# Reading a minibinder's interface with a DprA winged helix domain

The starting design is a 72-residue minibinder that lays two helices against its target, a DprA winged helix domain-containing protein from unclassified Acidobacteriota. All structures and binding effects here are computed predictions, not experimental findings.

Target sequence: MQAEKPEAEQRNLLVAAALNGSEKKLYELLNTEEPLVIDDIVERSGLNSSEVLATLFTLEMKGIIRQLPGKQFSKVLL

Starting binder: NHHARLAAVLLMKIRATGAAIDRMIVTFEEYRANGDDDKADRMERRIESDRDFKSDLIDVYREQLRLAAAAQ

In silico complex, binder last:
Amino acid sequence: MQAEKPEAEQRNLLVAAALNGSEKKLYELLNTEEPLVIDDIVERSGLNSSEVLATLFTLEMKGIIRQLPGKQFSKVLL
Amino acid sequence: NHHARLAAVLLMKIRATGAAIDRMIVTFEEYRANGDDDKADRMERRIESDRDFKSDLIDVYREQLRLAAAAQ
């Protein structure tokens, strides 16, 4: 039996595994400590702005990320 | 149609953002009425930021509708 991983690391692995390509790409770009503005997310992801916006909202609906003032997004602390 | 699917998701976010702005306006007015001007000023800036974001979402939504029509 595998030794238990910290719950946060195990949850992050399960979340990433359930995401589609665009969702996973954005999820892996974001972090919990430093919010990213949409313009940076578009630049780093290589996706167009429409797909980024729709994907960010989808992740927000799943409770995985949150929107912050100034068009910023970060991962949700669990 | 991919563009139509993206437009539908964007419209949901537009509506949610508008509802959040409406609630923040009520809170802002309460802060002003109570003399909590520091809180009112912070809420006003958040309202303005969300209005700007909503405007950006609407522009992208309209573009997706246009692209969906062109793809038929």
């Amino acid at each position: 039996m595998q030794a238990e991983k910290p719950e946060a690391e195990q949850r992050n692995l399960l979340v990433a595994a359930a995401l589609n390509g665009s969702e996973k790409k954005l999820y892996e770009l974001l972090n919990t400590e430093e919010p990213l503005v949409i313009d940076d997310i578009v630049e780093r992801s290589g996706l167009n702005s429409s797909e980024v916006l729709a994907t960010l909202f989808t992740l927000e609906m799943k409770g995985i990320i949150r929107q912050l003032p100034g068009k910023q997004f970060s991962k949700v602390l669990l | 149609n991919h563009h139509a699917r993206l437009a539908a998701v964007l419209l949901m976010k537009i509506r949610a953002t508008g509802a959040a702005i409406d609630r923040m306006i009520v809170t802002f007015e309460e802060y002003r009425a109570n003399g909590d001007d520091d809180k009112a000023d912070r809420m006003e800036r958040r309202i303005e930021s969300d209005r700007d974001f909503k405007s950006d979402l609407i522009d992208v939504y309209r573009e997706q509708l246009r692209l969906a029509a062109a793809a038929q």

On binder helix 1, Val9, Leu10 and Met12 cover a nonpolar patch formed by target Leu53, Ala54, Phe57 and Met61, while binder Lys13 pairs with target Glu60. Helix 2 runs from the target loop carrying Pro69 and Lys71 to target Ser50. Each variant is made from the best design so far, the incumbent, and its substitutions carry forward only if it ranks higher.

## Along helix 2

The first variant is V60R. Binder Val60 rests against target Ser50 and Leu53. Should this substitution be made, recognition of the target is predicted to deteriorate. No reliable pose emerges, but arginine may be too long for this spot.

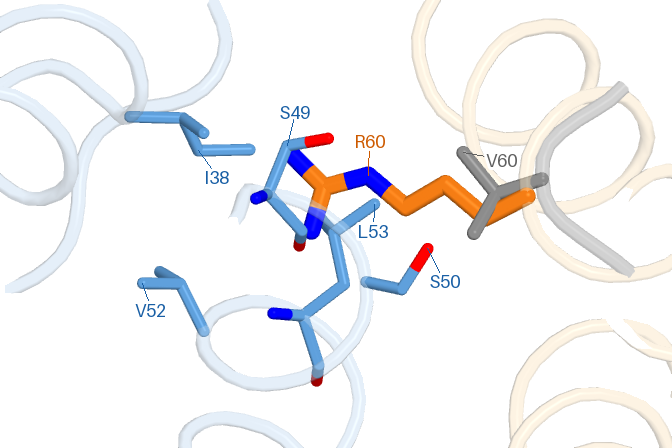
V60R overlaid on the earlier pose, with the old side chain gray, the new one orange and target residues, including Ser50 and Leu53, blue. Here and below, any dashes link polar atoms that lie close in one sampled model; the text counts only contacts that most of the models share.

D56T replaces the binder aspartate that forms a salt bridge with target Lys71. Under D56T, modelled binding is worse. The binder's placement is uncertain, though losing the charge pair is a plausible cost.

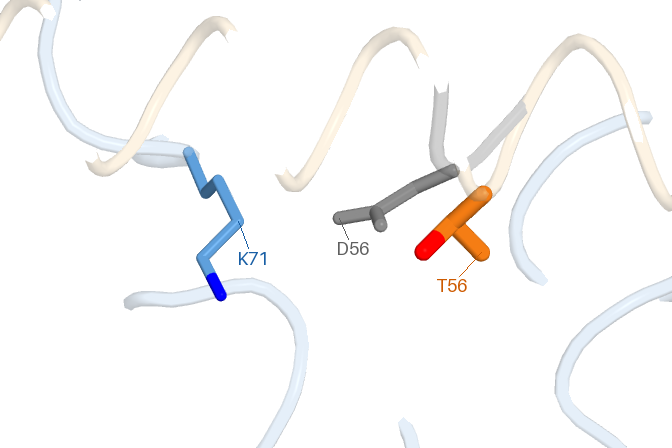
D56T beside target Lys71.

R46Q/F53I changes binder Arg46, which touches target Pro69, and binder Phe53, which sits among target Ile38, Leu53, Gln67 and Lys71. The predicted effect on binding is negative, and no dependable complex results. Isoleucine may fill the ring's space poorly, but either substitution could be responsible.

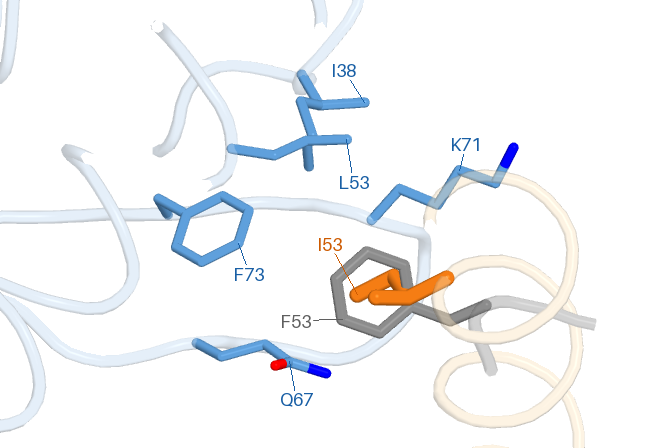
F53I among target Ile38, Leu53, Gln67 and Lys71.

Q64N shortens binder Gln64, which leans on target Ser50 and hydrogen-bonds to it. With Q64N introduced, computed affinity rises, making this the incumbent. Asn64 keeps the hydrogen bond. Elsewhere, binder Leu6 gains contact with target Glu51, and binder Phe53 leaves target Gln67. The shorter amide may let the helices settle a little differently.

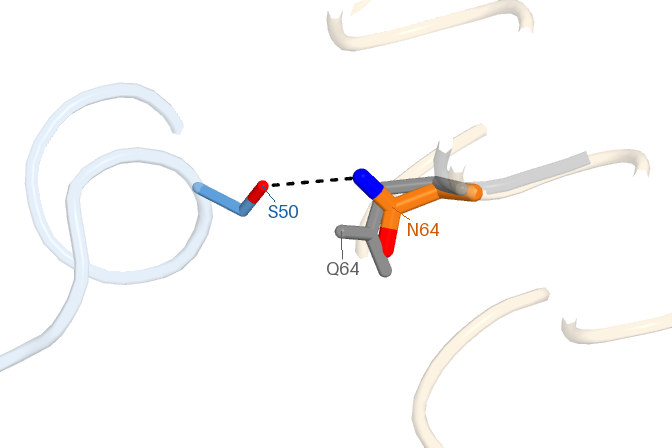
Q64N next to target Ser50.

V60E puts an acid where binder Val60 meets target Ser50 and Leu53. Predicted affinity is greatly diminished versus the incumbent, with no trustworthy pose. As the binder currently sits, the carboxylate may lose water without finding adequate polar partners.

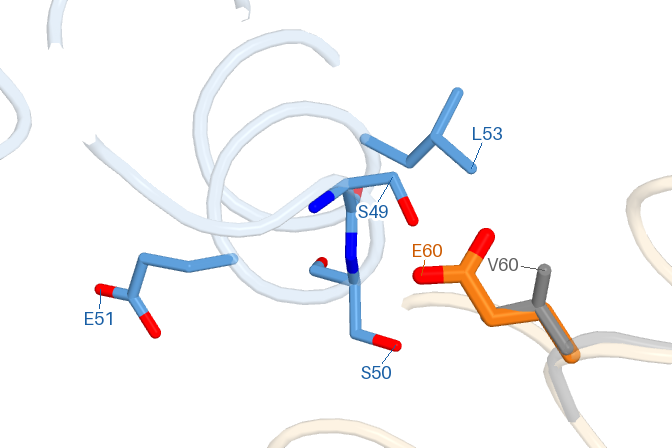
V60E superimposed on the earlier pose near target Ser50, Glu51 and Leu53.

## Helix 1 and the surface around target Phe57

M12R/R46L alters binder Met12, which lies against target Phe57, and binder Arg46, which only grazes target Pro69. Should both be made, recognition is expected to deteriorate sharply. The complex is unresolved. A charge beside the nonpolar patch could be costly, although the two effects cannot be separated.

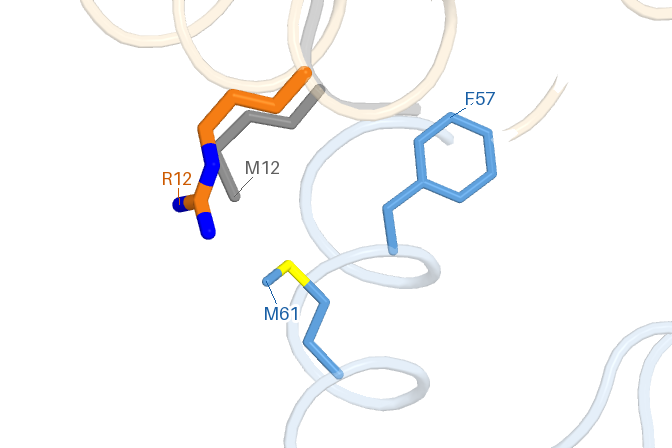
M12R near target Phe57 and Met61.

L6P replaces binder Leu6, now in contact with target Ser50 and Glu51. Under L6P, predicted binding is far worse, and no clear docking emerges. Proline lacks the backbone NH needed for helical hydrogen bonding, so it probably distorts helix 1 while also removing leucine's packing surface.

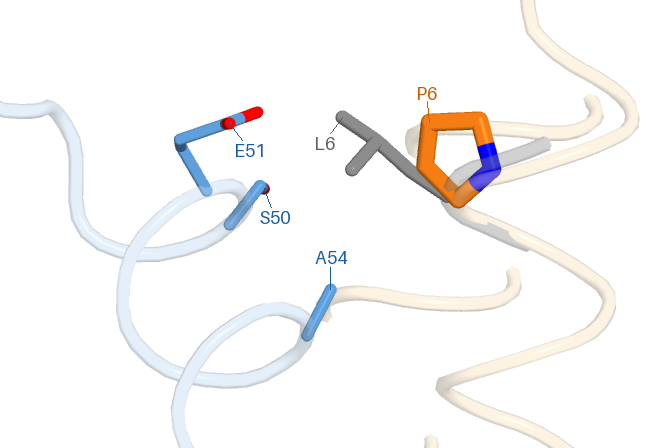
L6P laid onto the earlier pose by target Ser50, Glu51 and Ala54.

V9Y/E63R changes binder Val9, which touches target Ala54 and Phe57, and binder Glu63, which has no lasting target contact. The computed effect on binding is strongly positive, and the pair joins Q64N in the incumbent.

Tyr9 spreads over target Phe57, Glu60 and Met61 and hydrogen-bonds to that glutamate, while binder Arg63 finds no steady partner. The pose also shifts. Binder His2 reaches target Thr58, and binder Leu6 trades target Glu51 for Ala54 and Phe57. Binder Leu10 and Met12 lose their respective contacts with target Leu53 and Phe57. Tyrosine's ring and hydroxyl seem well suited to a greasy patch with an acidic rim, but the charge reversal at binder position 63 may contribute too.

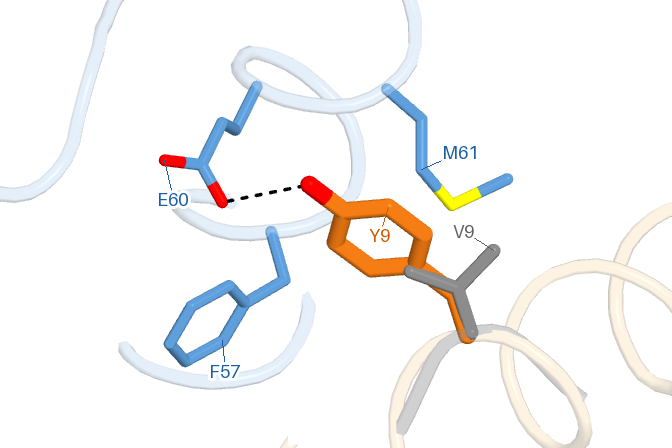
V9Y against target Phe57, Glu60 and Met61, with the old binder laid onto the new pose.

L6I/D50E/L57N involves both helices. Binder Leu6 now covers target Ala54, Phe57 and Met61, binder Asp50 brushes target Lys71, and binder Leu57 presses on target Phe57. With these introduced, predicted affinity falls steeply, leaving no credible pose. Polar asparagine and beta-branched isoleucine could each disturb the packing around the target's ring.

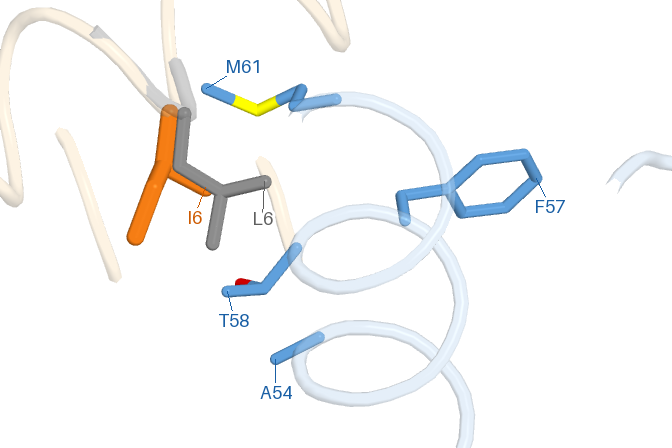
L6I on the earlier pose, facing target Ala54, Phe57 and Met61.

R5E/Y9M replaces binder Arg5, which lies on target Met61, and binder Tyr9, which spans target Phe57, Glu60 and Met61. Modelled affinity ends up far below the incumbent's, and the geometry is uncertain. Methionine cannot reproduce tyrosine's ring or hydroxyl, though reversing the charge at binder position 5 may also matter.

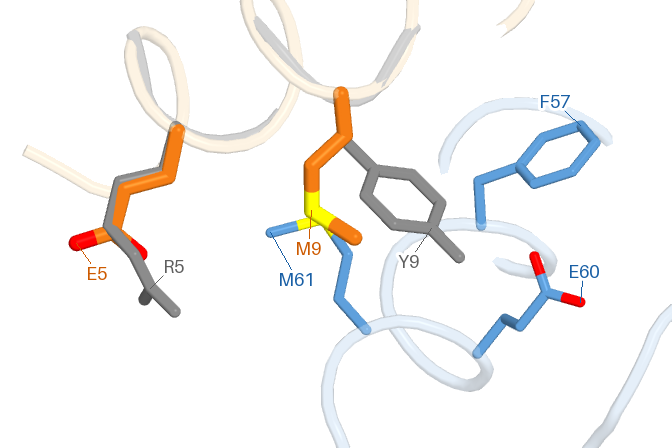
R5E/Y9M overlaid on the earlier pose near target Phe57, Glu60 and Met61.

## The rim and outer surface

K13R/S49A/D56Y changes three polar binder residues. Lys13 lies along target Phe57, salt-bridges target Glu60 and hydrogen-bonds to target Gln67. Binder Ser49 hydrogen-bonds to target Lys71, and binder Asp56 skims target Leu53. Should all three be made, recognition is predicted to deteriorate badly. There is no reliable structure to inspect. Alanine lacks serine's hydroxyl and arginine may not fit lysine's niche, but no single cause is isolated.

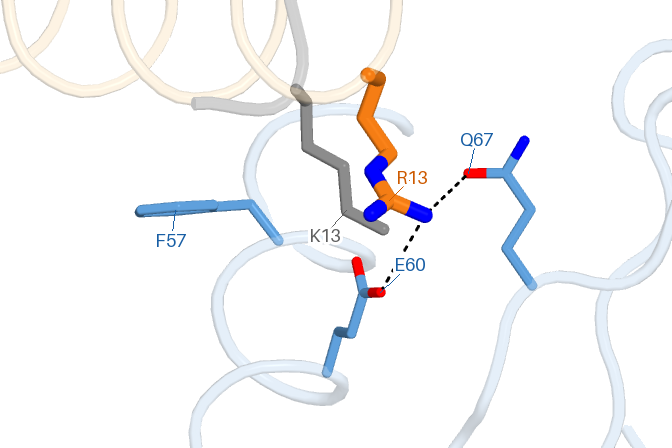
K13R with target Phe57, Glu60 and Gln67.

A33R changes binder Ala33, which makes no consistent target contact. Under A33R, predicted binding is essentially unaffected, so the incumbent keeps alanine. Arginine also stays clear of the target, which probably explains the indifference.

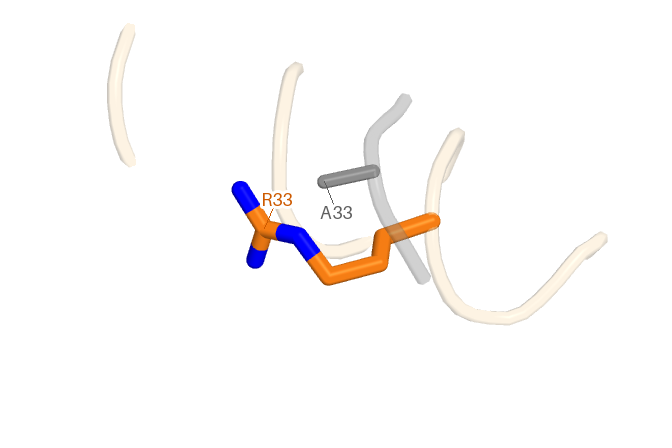
A33R, with no target residue near enough to draw.

R5F/D50E replaces binder Arg5, against target Met61, and binder Asp50, just within reach of target Lys71. The modelled effect on binding is strongly negative. Binder Phe5 only grazes the methionine, and binder Glu50 has no steady partner. These modest contact losses do not fully explain so large a drop.

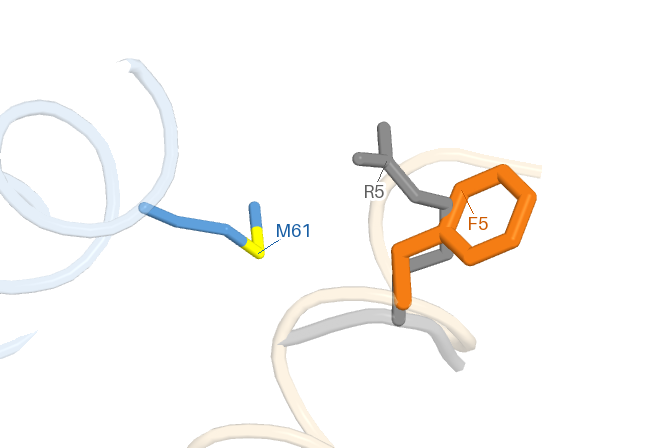
R5F beside target Met61.

## The two ends of the interface

M43Q/V60E/N64Q changes binder Met43 and Asn64, neither of which steadily touches the target now, and binder Val60, which contacts target Ser50, Leu53 and Ala54. With these introduced, predicted affinity rises, and all three enter the incumbent, undoing Q64N.

Binder Glu60 hydrogen-bonds to target Ser50 while lying against that serine and target Leu53. Binder Arg63 gains a hydrogen bond to the same serine. Binder Gln64 brushes target Ala54, and binder Gln43 stays unengaged. V60E alone ranks far worse in the earlier background, so context matters: the shifted pose, the accompanying substitutions or having Arg63 instead of an acid one turn away may now accommodate it.

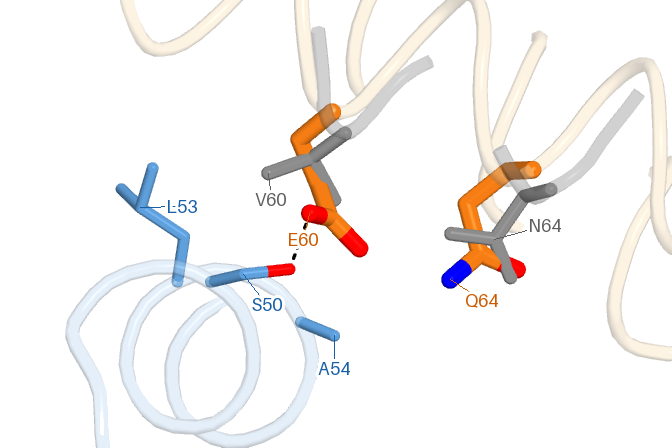
V60E/N64Q near target Ser50, Leu53 and Ala54.

S49L replaces binder Ser49, the hydrogen-bond partner of target Lys71. Expected affinity is diminished relative to the incumbent. Leucine makes only glancing contact with the lysine and has no side-chain acceptor, which is the likely cost.

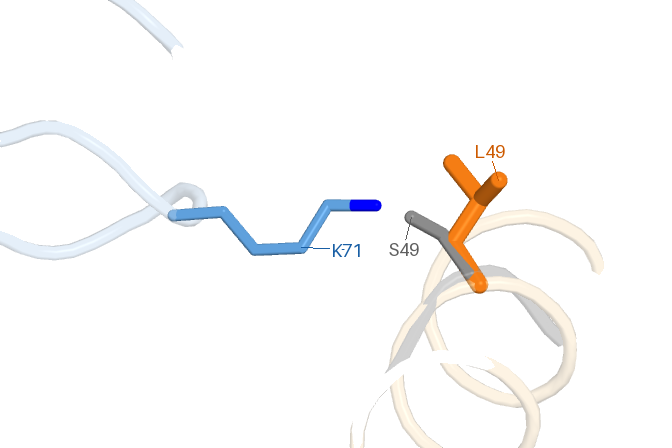
S49L next to target Lys71.

L6F/K13R/R63E changes binder Leu6 (on target Ala54, Phe57 and Met61), binder Lys13 (on target Phe57, Glu60 and Gln67) and binder Arg63 (bonded to target Ser50). Under this combination, computed binding is far worse, with no convincing pose. Phenylalanine may crowd the patch, arginine may upset lysine's polar contacts, and Glu63 could repel the binder's own Glu60.

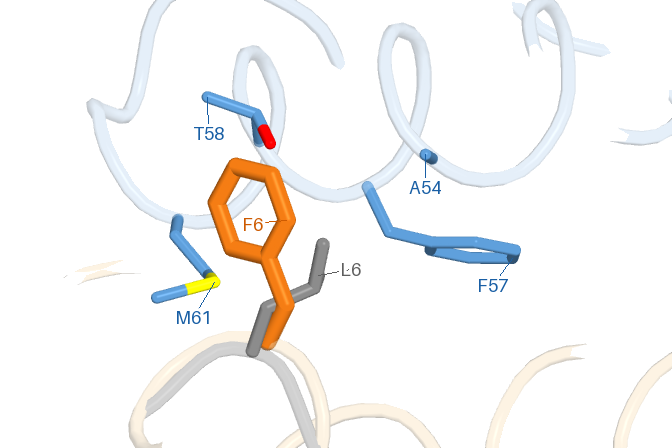
L6F placed on the earlier pose by target Ala54, Phe57, Thr58 and Met61.

H2N replaces binder His2, which rests on target Thr58. The predicted effect on binding is negative. Asn2 holds no steady contact, suggesting that the smaller amide cannot stand in for the ring.

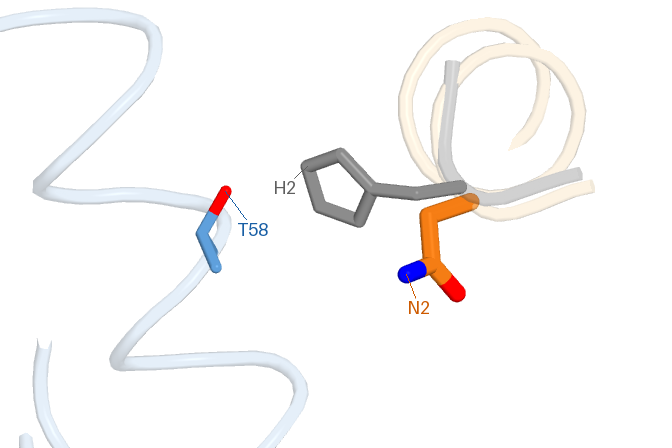
H2N near target Thr58.

## What this target wants

The best design overall is the incumbent produced by M43Q/V60E/N64Q. It differs from the start by V9Y/M43Q/V60E/E63R, is predicted to bind far better, and has a confidently modelled interface.

Final binder: NHHARLAAYLLMKIRATGAAIDRMIVTFEEYRANGDDDKADRQERRIESDRDFKSDLIDEYRRQLRLAAAAQ

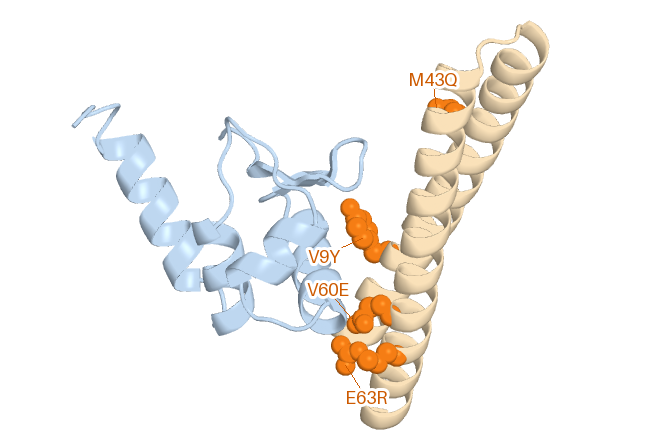
The final complex, with the target pale blue, the binder pale orange and side chains that differ from the start as orange spheres.

The predictions favor a nonpolar cradle around target Phe57, built from binder Leu6, Leu10, Phe53 and Leu57. Beside it, they favor side chains that both pack and make polar bonds: binder Tyr9 for target Glu60, and binder Lys13 for target Glu60 and Gln67. At the edges, the preferred binder residues are His2, with its ring on target Thr58, Ser49, with its hydroxyl at target Lys71, and the Glu60 and Arg63 pair at target Ser50.

They disfavor proline at binder position 6, asparagine at 2 and leucine at 49. Variants that replace Tyr9, Lys13, Phe53 or Leu57 in the binder also rank lower, though always with other substitutions present. Charge at binder position 60 needs care, since glutamate there appears in a favored design only after its surroundings change.